Client: The target is transcription elongation factor GreAB from a Lentisphaerota bacterium: MAEILISREDCLRIEKAIAEQRSRHAGRDRDDLVRLEGELNRAKKVAVEDLSADVVALDREVTMIDLEDNSEETYRLVLPGQADVSRLRISVLAPIGAALLGYREGDQVEWPVPGGLRRLRIKRVTRPTVSAVGEGG

The starting minibinder is: MEERELEREEREFVEGLEKLLGKRFMDFVYDFVFFFKYYARKYKKLPEHERRRFLEEMEKAIFEYLKNYFNIDDEEEAKKIVEEIMKIFKKLLR

Co-folded model of the target and the binder:
Amino acid sequence: MAEILISREDCLRIEKAIAEQRSRHAGRDRDDLVRLEGELNRAKKVAVEDLSADVVALDREVTMIDLEDNSEETYRLVLPGQADVSRLRISVLAPIGAALLGYREGDQVEWPVPGGLRRLRIKRVTRPTVSAVGEGG
Amino acid sequence: MEERELEREEREFVEGLEKLLGKRFMDFVYDFVFFFKYYARKYKKLPEHERRRFLEEMEKAIFEYLKNYFNIDDEEEAKKIVEEIMKIFKKLLR
């Protein structure tokens, strides 16, 4: 599998979040979180300012195209404590968030859903602006 | 506007799921929101005579998904969750 890209700071934060979720849930680890941990261990780690603008990462918005019906959805990836579904802020540990992290514009990912697999293409990644008070949208 | 009406009903759906799933399965609530947007679009394009079968197949698929990915061993619990999910989904279809 291709190596994902991540900043060193985000890698540590996400590994901590995985450990915290594991300690709260006594059951079997989710296969996708085990896989994500492995990807993080193998990931190419860079300084945040060196992370390519087209990589899905924390605090970035990702626009995806569903390849079956060409519908588009846009989400912002965040840590679990910041998740807010009504504002389309999804936890990086949600199954769809874990599937997207570290991939780039143009990549296809598969997302298991009820009734099968969904194939998504990453259309666009948008980095946050520094203007917190005047955010668009 | 269409997007805003779905967002309101979508919020009710999220709140219902949070009450049923939030301590164990909150991560999956996000996936269900987006899964349901896809299925609502597909349902609306179906001829009327295929819609009931589609809902029945969807209900079965969700039940299996809960058992396989949420490891819910209690079938009564799984049935209740699927029933609540389907009630909320049917409101989105009006």
């Amino acid at each position: 599998m291709a190596e994902i890209l991540i900043s060193r700071e985000d890698c540590l934060r996400i590994e901590k979040a995985i450990a915290e979720q594991r300690s709260r849930h006594a059951g079997r680890d989710r296969d996708d979180l085990v896989r994500l941990e492995g990807e993080l261990n193998r990931a190419k780690k860079v300084a945040v300012e060196d992370l390519s603008a087209d990589v899905v990462a924390l605090d970035r918005e990702v626009t995806m195209i569903d390849l079956e019906d060409n519908s588009e959805e846009t989400y912002r990836l965040v840590l679990p404590g910041q998740a807010d579904v009504s504002r389309l802020r999804i936890s990086v540990l949600a199954p769809i968030g874990a599937a997207l992290l570290g991939y780039r514009e143009g990549d296809q990912v598969e997302w298991p859903v009820p009734g099968g697999l969904r194939r998504l293409r990453i259309k666009r990644v948008t980095r946050p602006t520094v203007s917190a008070v005047g955010e668009g949208g | 506007m269409e997007e805003r009406e779905l967002e309101r009903e979508e919020r009710e759906f999220v709140e219902g799921l949070e009450k049923l799933l939030g301590k164990r399965f909150m991560d999956f609530v996000y996936d269900f929101v987006f899964f349901f947007k896809y299925y609502a679009r597909k349902y609306k394009k179906l001829p009327e005579h295929e819609r009931r079968r589609f809902l029945e197949e969807m209900e079965k698929a969700i039940f299996e998904y809960l058992k396989n990915y949420f490891n819910i061993d209690d079938e009564e619990e799984a049935k209740k969750i699927v029933e609540e999910i389907m009630k909320i989904f049917k409101k989105l279809l009006r």

Consultant: All structures and effects of edits here are inferred from computer predictions, not measured.

Client: In the binder, Val14 rests against target Val85, and Tyr65 against target Val113 and Pro114. How would V14L+Y65Q change engagement?

Consultant: It is predicted to weaken it, and the binder no longer has a reliable placement. Both edits alter hydrophobic contacts, so either could be responsible. The starting design remains the parent.

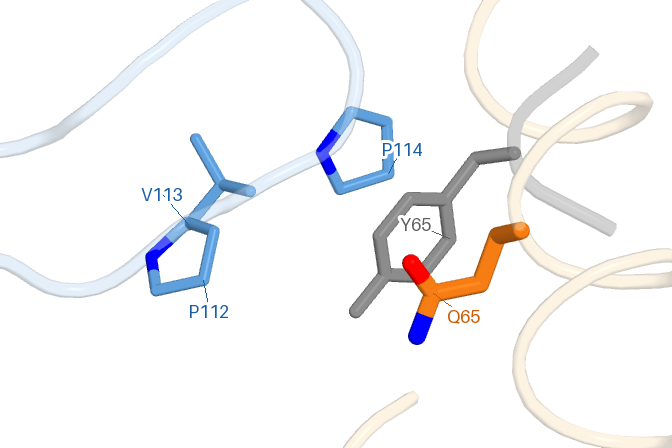
Y65Q near target Pro112, Val113 and Pro114, with the old side chain gray, the new one orange and target residues blue. Here and below, any dashes link polar atoms that lie close in one sampled model; the text goes by what most predictions agree on, which may be fewer bonds.

Client: Binder Tyr30 covers target Ala83, Val85, Ile90 and Ala94, Tyr39 hydrogen-bonds to target Pro114's backbone, and Arg41 bonds with target Asp69, Ser71 and Glu73. Is Y30T+Y39M+R41Y deleterious?

Consultant: No, it is predicted to be neutral, so the parent stays. On the binder, Thr30 still touches target Val85 and Ile90, Met39 has no lasting contact, and Tyr41 leans on target Asp69. The lost polar bonds seem dispensable.

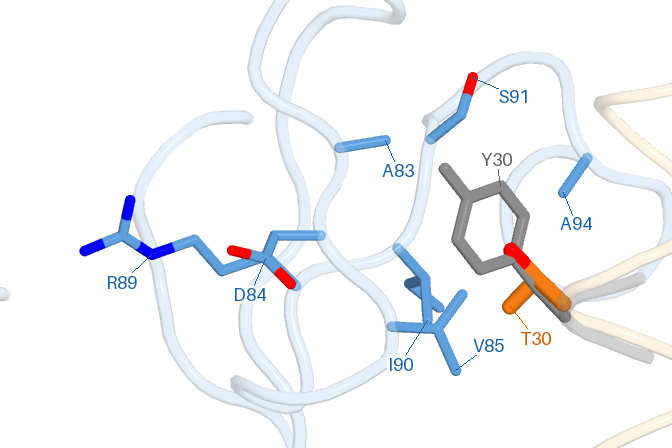
Y30T with target residues including Ala83, Val85, Ile90 and Ala94.

Client: Binder Asp27 bonds with target Gln21 and Arg30, while Phe34 lies against target Glu73, Tyr75 and Trp111. Which way does affinity move with D27S+F34N?

Consultant: Downward, in the prediction, and the binding arrangement becomes uncertain. Losing a salt bridge, an aromatic surface or both could explain it.

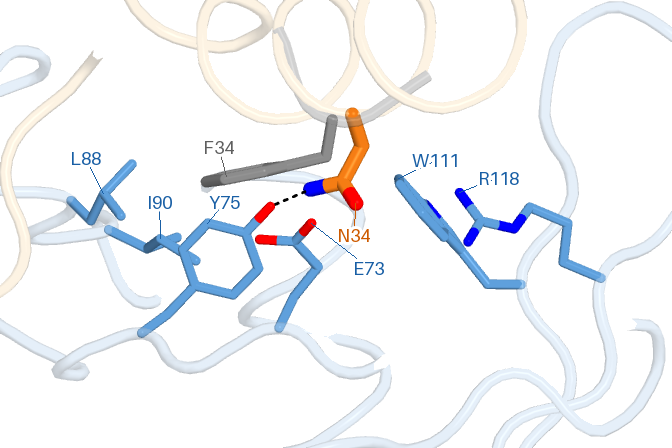
F34N with target residues including Glu73, Tyr75 and Trp111.

Client: Binder Lys23 has no regular partner, and Tyr38 hydrogen-bonds to target Glu68 and touches target Arg118. What does changing both along with Phe34, in K23D+F34Y+Y38K, do to engagement?

Consultant: It strengthens predicted engagement, and this variant becomes the parent. Binder Asp23 stays free. Binder Tyr34 hydrogen-bonds to target Glu68 and meets target Val113 and Arg118, while binder Lys38 forms a salt bridge with that same glutamate. A positive charge plausibly suits this acidic patch, though no edit is isolated.

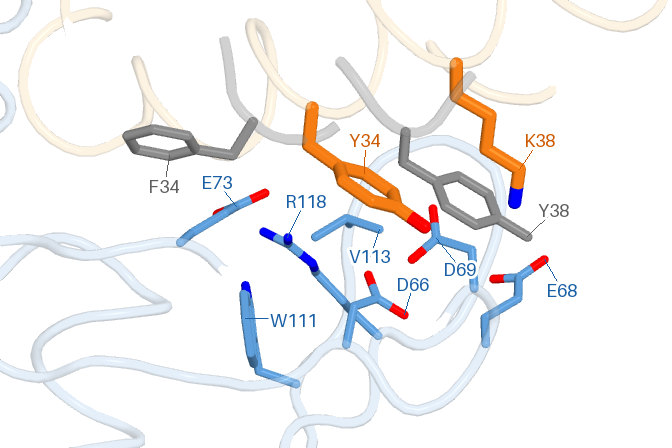
F34Y and Y38K with target residues including Glu68, Val113 and Arg118.

Client: Binder Glu3 is free of the target, and Tyr69 sits against target Pro112. Does E3S+Y69L harm binding?

Consultant: No, it is modelled as neutral and is not kept. Binder Ser3 stays free, and Leu69 touches target Pro95 instead. Binder Tyr34 loses its bond to target Glu68, which suggests that bond is not essential.

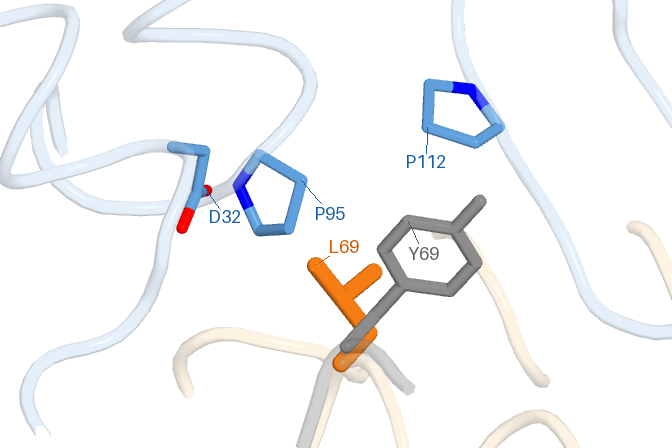
Y69L with target Asp32, Pro95 and Pro112.

Client: Binder Ala61 grazes target Pro114 and Gly115. Where does affinity go with A61D+Y69Q, which also replaces the tyrosine against target Pro112?

Consultant: Predicted affinity stays put, as does the parent. Binder Asp61 touches target Gly115, and binder Gln69 keeps the contact with target Pro112, apparently without needing a ring.

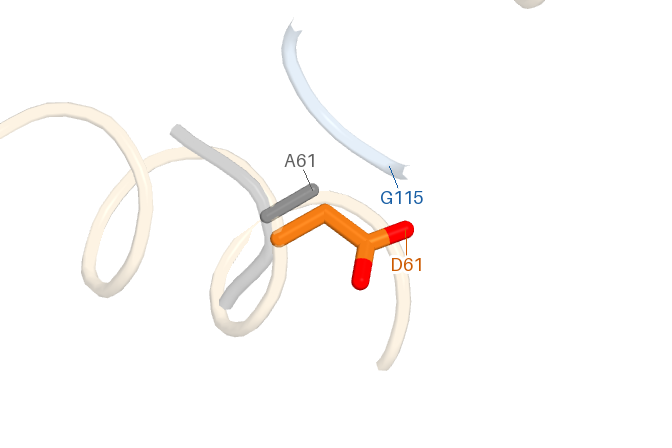
A61D beside target Gly115.

Client: Binder Glu5 brushes target Ser86, and Phe32 rests on target Pro114. How would E5D+F32Y affect engagement?

Consultant: It is expected to weaken it. The shorter binder Asp5 loses its contact, while Tyr32 still meets target Pro114. These small differences do not clearly explain the drop.

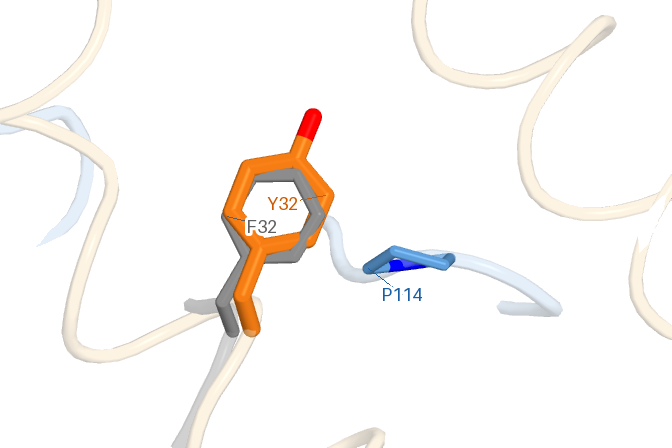
F32Y beside target Pro114.

Client: Binder Glu2 has no partner, and Arg4 touches target Leu88. Is E2N+R4T deleterious?

Consultant: No, the prediction is neutral, and the parent stands. Neither new residue holds a contact, so this end of the binder seems to contribute little at this stage.

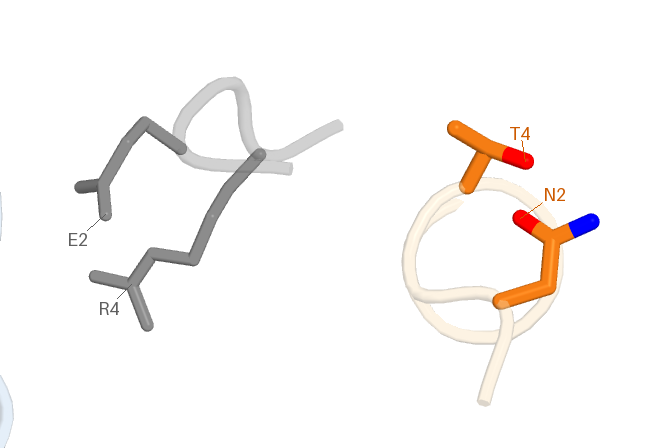
R4T and E2N, with the old binder laid onto the new pose and no target residue close enough to draw.

Client: Binder Tyr39 now only skims target Gly115. Which direction does affinity move with Y39R?

Consultant: Nowhere, by the prediction, so it is not adopted. Arginine skims the same glycine, which fits a tolerant position at the rim.

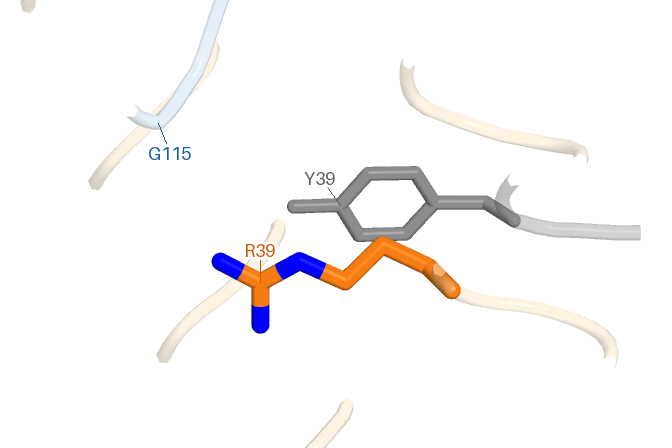
Y39R beside target Gly115.

Client: Binder Glu5 is near target Ser86, Asp27 bonds with target Gln21 and Arg30, and Phe32 meets target Pro114. How would E5S+D27G+F32A change engagement?

Consultant: Predicted engagement weakens. Binder Ser5 still brushes target Ser86, but Gly27 loses both bonds and Ala32 falls short of target Pro114. Glycine also tends to destabilize helices. Both variants replacing binder Asp27 fare worse, hinting that its charge matters, though neither changes it alone.

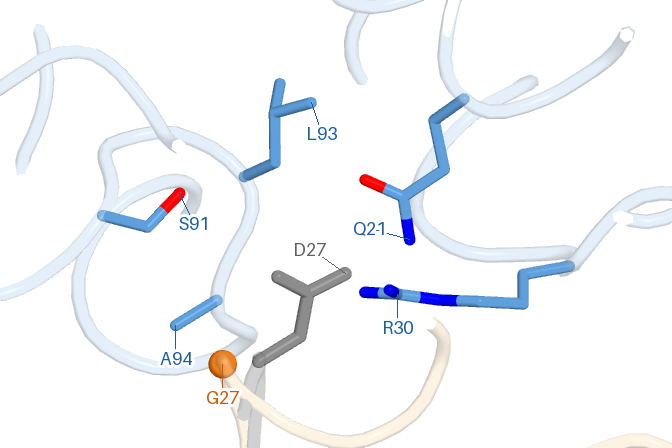
D27G with target residues including Gln21, Arg30 and Ala94.

Client: Binder Arg24 just reaches target His25, and Tyr69 lies on target Pro112. Is R24E+Y69Q harmful?

Consultant: No, it is predicted to be advantageous and becomes the parent. Binder Glu24 rests against target His25 and forms a salt bridge with target Arg28, while binder Gln69 stays on target Pro112. Elsewhere, binder Arg4 pairs with target Glu61, and binder Leu6 makes a backbone hydrogen bond with target Ser86. Y69Q appeared in a neutral variant, so the charge reversal beside a basic loop is the likelier cause, though it is not isolated.

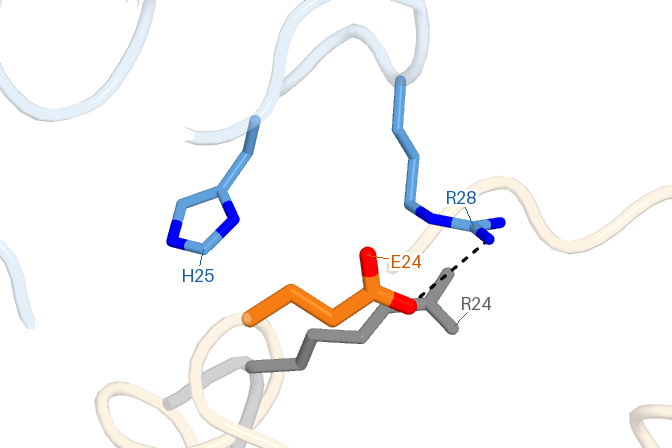
R24E with target His25 and Arg28.

Client: Binder Val14 still rests on target Val85. Which way does affinity go with V14I alone?

Consultant: Downward, as modelled. Isoleucine keeps that contact, but binder Arg11 comes away from target Ser86. The extra methyl group may crowd a close fit.

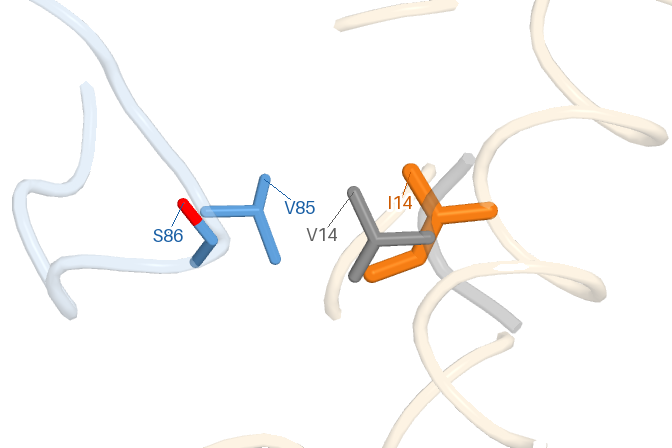
V14I with target Val85 and Ser86.

Client: Binder Tyr30 now hydrogen-bonds to target Glu73 and touches target Tyr75, Val85, Ile90, Ile96 and Trp111. What does Y30P do to engagement?

Consultant: It strengthens predicted engagement, giving a new parent. Proline keeps only target Val85 and Ile90, while binder Asp27 gains target Ala94 and binder Asp31 shifts toward target Val113. Proline usually strains a helix, but here a compact ring may let the helix settle better on the hydrophobic surface. The earlier tolerance of threonine also suggests that bulk is unnecessary.

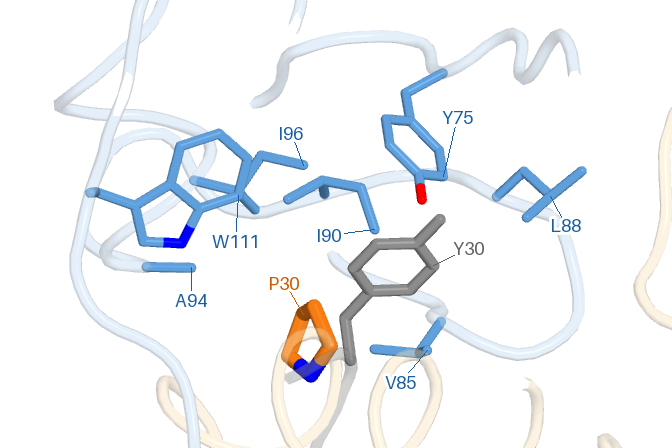
Y30P with target residues including Tyr75, Val85, Ile90 and Trp111.

Client: Binder Glu5 grazes target residues 86 to 88, Glu24 pairs with target Arg28, and Val33 brushes target Val85. Is E5L+E24L+V33Y deleterious?

Consultant: Yes, severely so in the prediction. Binder Leu5 touches target Arg87, and binder Tyr33 grazes target Tyr75. Binder Leu24 still lies against target His25 and Arg28 but cannot form the salt bridge. That loss is a plausible cause, though the other edits may share the blame.

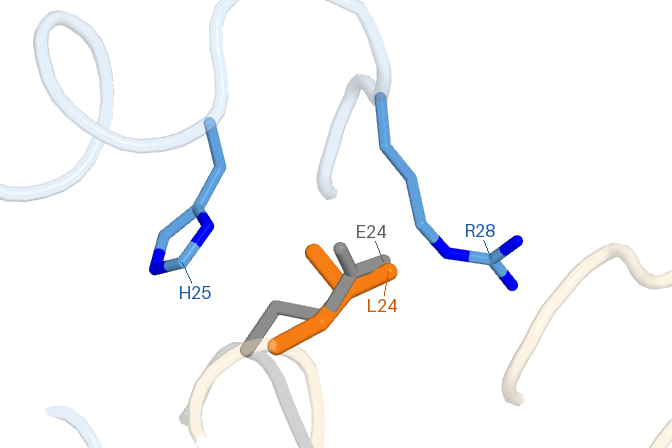
E24L with target His25 and Arg28.

Client: Binder Val14 contacts target Val85, and Lys37 forms a salt bridge with target Glu73. Where does affinity move with V14N+K37N?

Consultant: Predicted affinity falls. Neither asparagine keeps a contact, and binder Arg4 and Leu6 also lose some of theirs. Giving up a hydrophobic contact and a charge pair together probably loosens the fit.

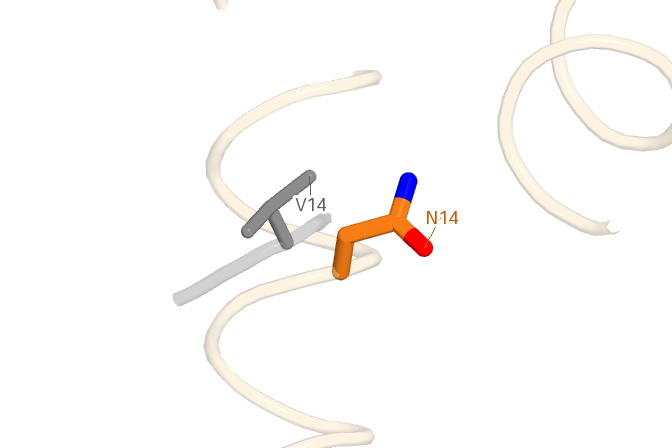
V14N, with the old binder laid onto the new pose and no target residue close enough to draw.

Client: Binder Phe32 rests on target Pro114, and Arg41 no longer has a partner. How would F32I+R41H alter engagement?

Consultant: Predicted engagement is about the same, so the parent stays. Neither new residue holds onto the target. The contact from binder Phe32 thus seems dispensable, and its loss alone is unlikely to explain the drop in the alanine variant.

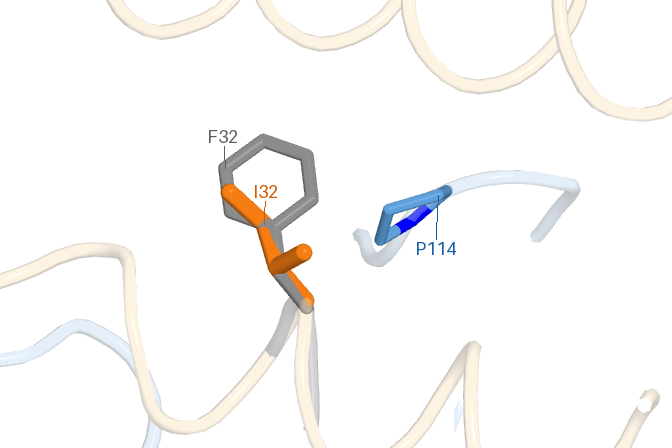
F32I beside target Pro114.

Client: Binder Asp31 hydrogen-bonds to target Trp111 and touches target Val113, while Phe70 skims target Arg28 and Asp29. Does D31S+F70V hurt binding?

Consultant: No, it is predicted to help, and it becomes the parent. Binder Ser31 keeps both contacts and lies closer against target Trp111, while binder Val70 only grazes target Arg28. Binder Pro30 also reaches target Trp111, and binder Asp23 hydrogen-bonds to target His25. Serine may supply the hydrogen bond without burying a charge among hydrophobic residues, but the two edits cannot be separated.

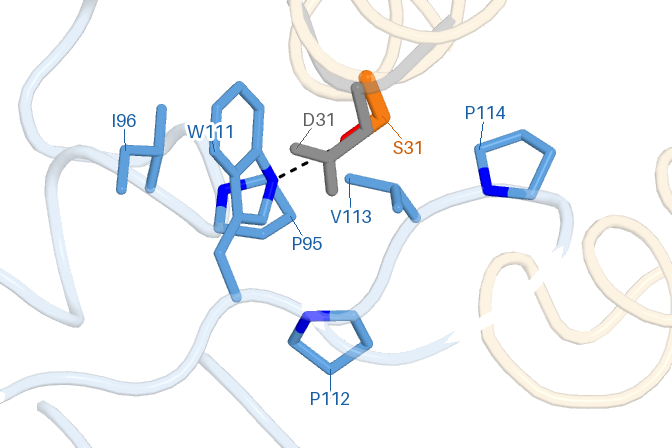
D31S with target residues including Pro95, Ile96, Trp111 and Val113.

Client: Binder Arg11 leans on target Ser86. Which direction does affinity take with R11K?

Consultant: It stays put in the prediction, and the edit is not kept. Lysine touches the serine more lightly, apparently at little cost.

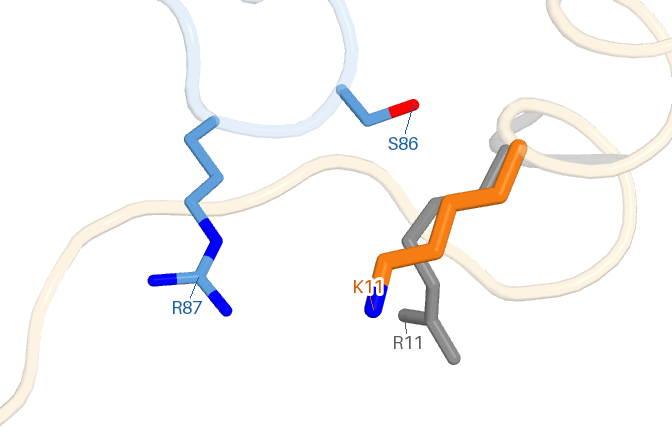
R11K with target Ser86 and Arg87.

Client: Binder Met1 touches target Ser131, Arg11 meets target Ser86, and Val33 brushes target Val85. How would M1S+R11K+V33L change engagement?

Consultant: Predicted engagement is essentially unchanged, and the parent stands. Binder Ser1 loses its contact, while Lys11 and Leu33 keep their partners. These positions appear peripheral.

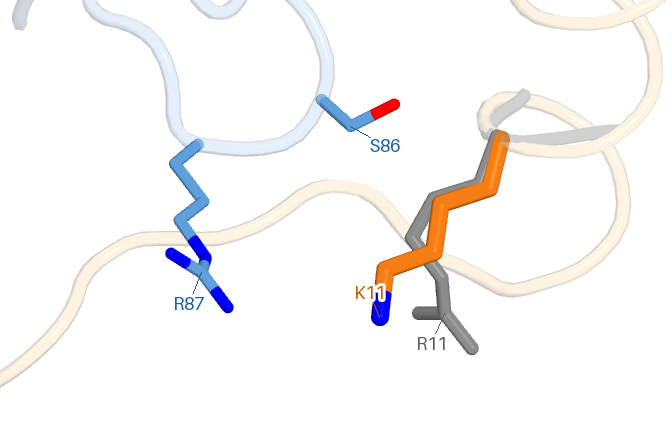
R11K, in the triple variant, with target Ser86 and Arg87.

Client: Which design is best overall?

Consultant: The one carrying K23D+R24E+Y30P+D31S+F34Y+Y38K+Y69Q+F70V, predicted to bind far better than the start, with a confidently modelled interface: MEERELEREEREFVEGLEKLLGDEFMDFVPSFVYFFKKYARKYKKLPEHERRRFLEEMEKAIFEYLKNQVNIDDEEEAKKIVEEIMKIFKKLLR

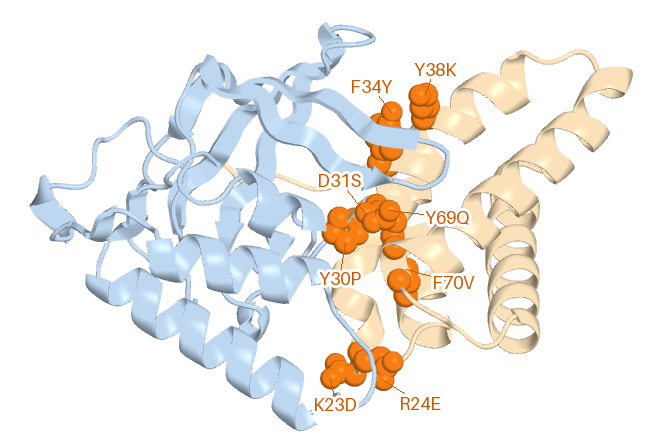
The final complex, with the target pale blue, the binder pale orange and side chains that differ from the start as orange spheres.

Client: What does this target want from a binder?

Consultant: The predictions favor a second helix that matches three neighboring patches. Acidic residues at binder positions 23, 24 and 27 face target Arg24, His25, Arg28 and Arg30. In the middle, a compact proline at binder 30 and a serine at 31 fit against target Val85, Ile90, Trp111 and Val113. Lysines at binder 37 and 38 then pair with target Glu73 and Glu68.

Around these, the favored design keeps aromatic rings at binder 28, 34, 35 and 65 against target Pro95, Val113 and Pro114, and valine at binder 14 against target Val85. Binder positions 11, 39, 41 and 69 tolerate the changes tried.

The predictions argue against replacing binder Val14, even with isoleucine. They also disfavor removing the charges at binder 24, 27 or 37, or the rings at 34 or 65, though that evidence comes from combined edits.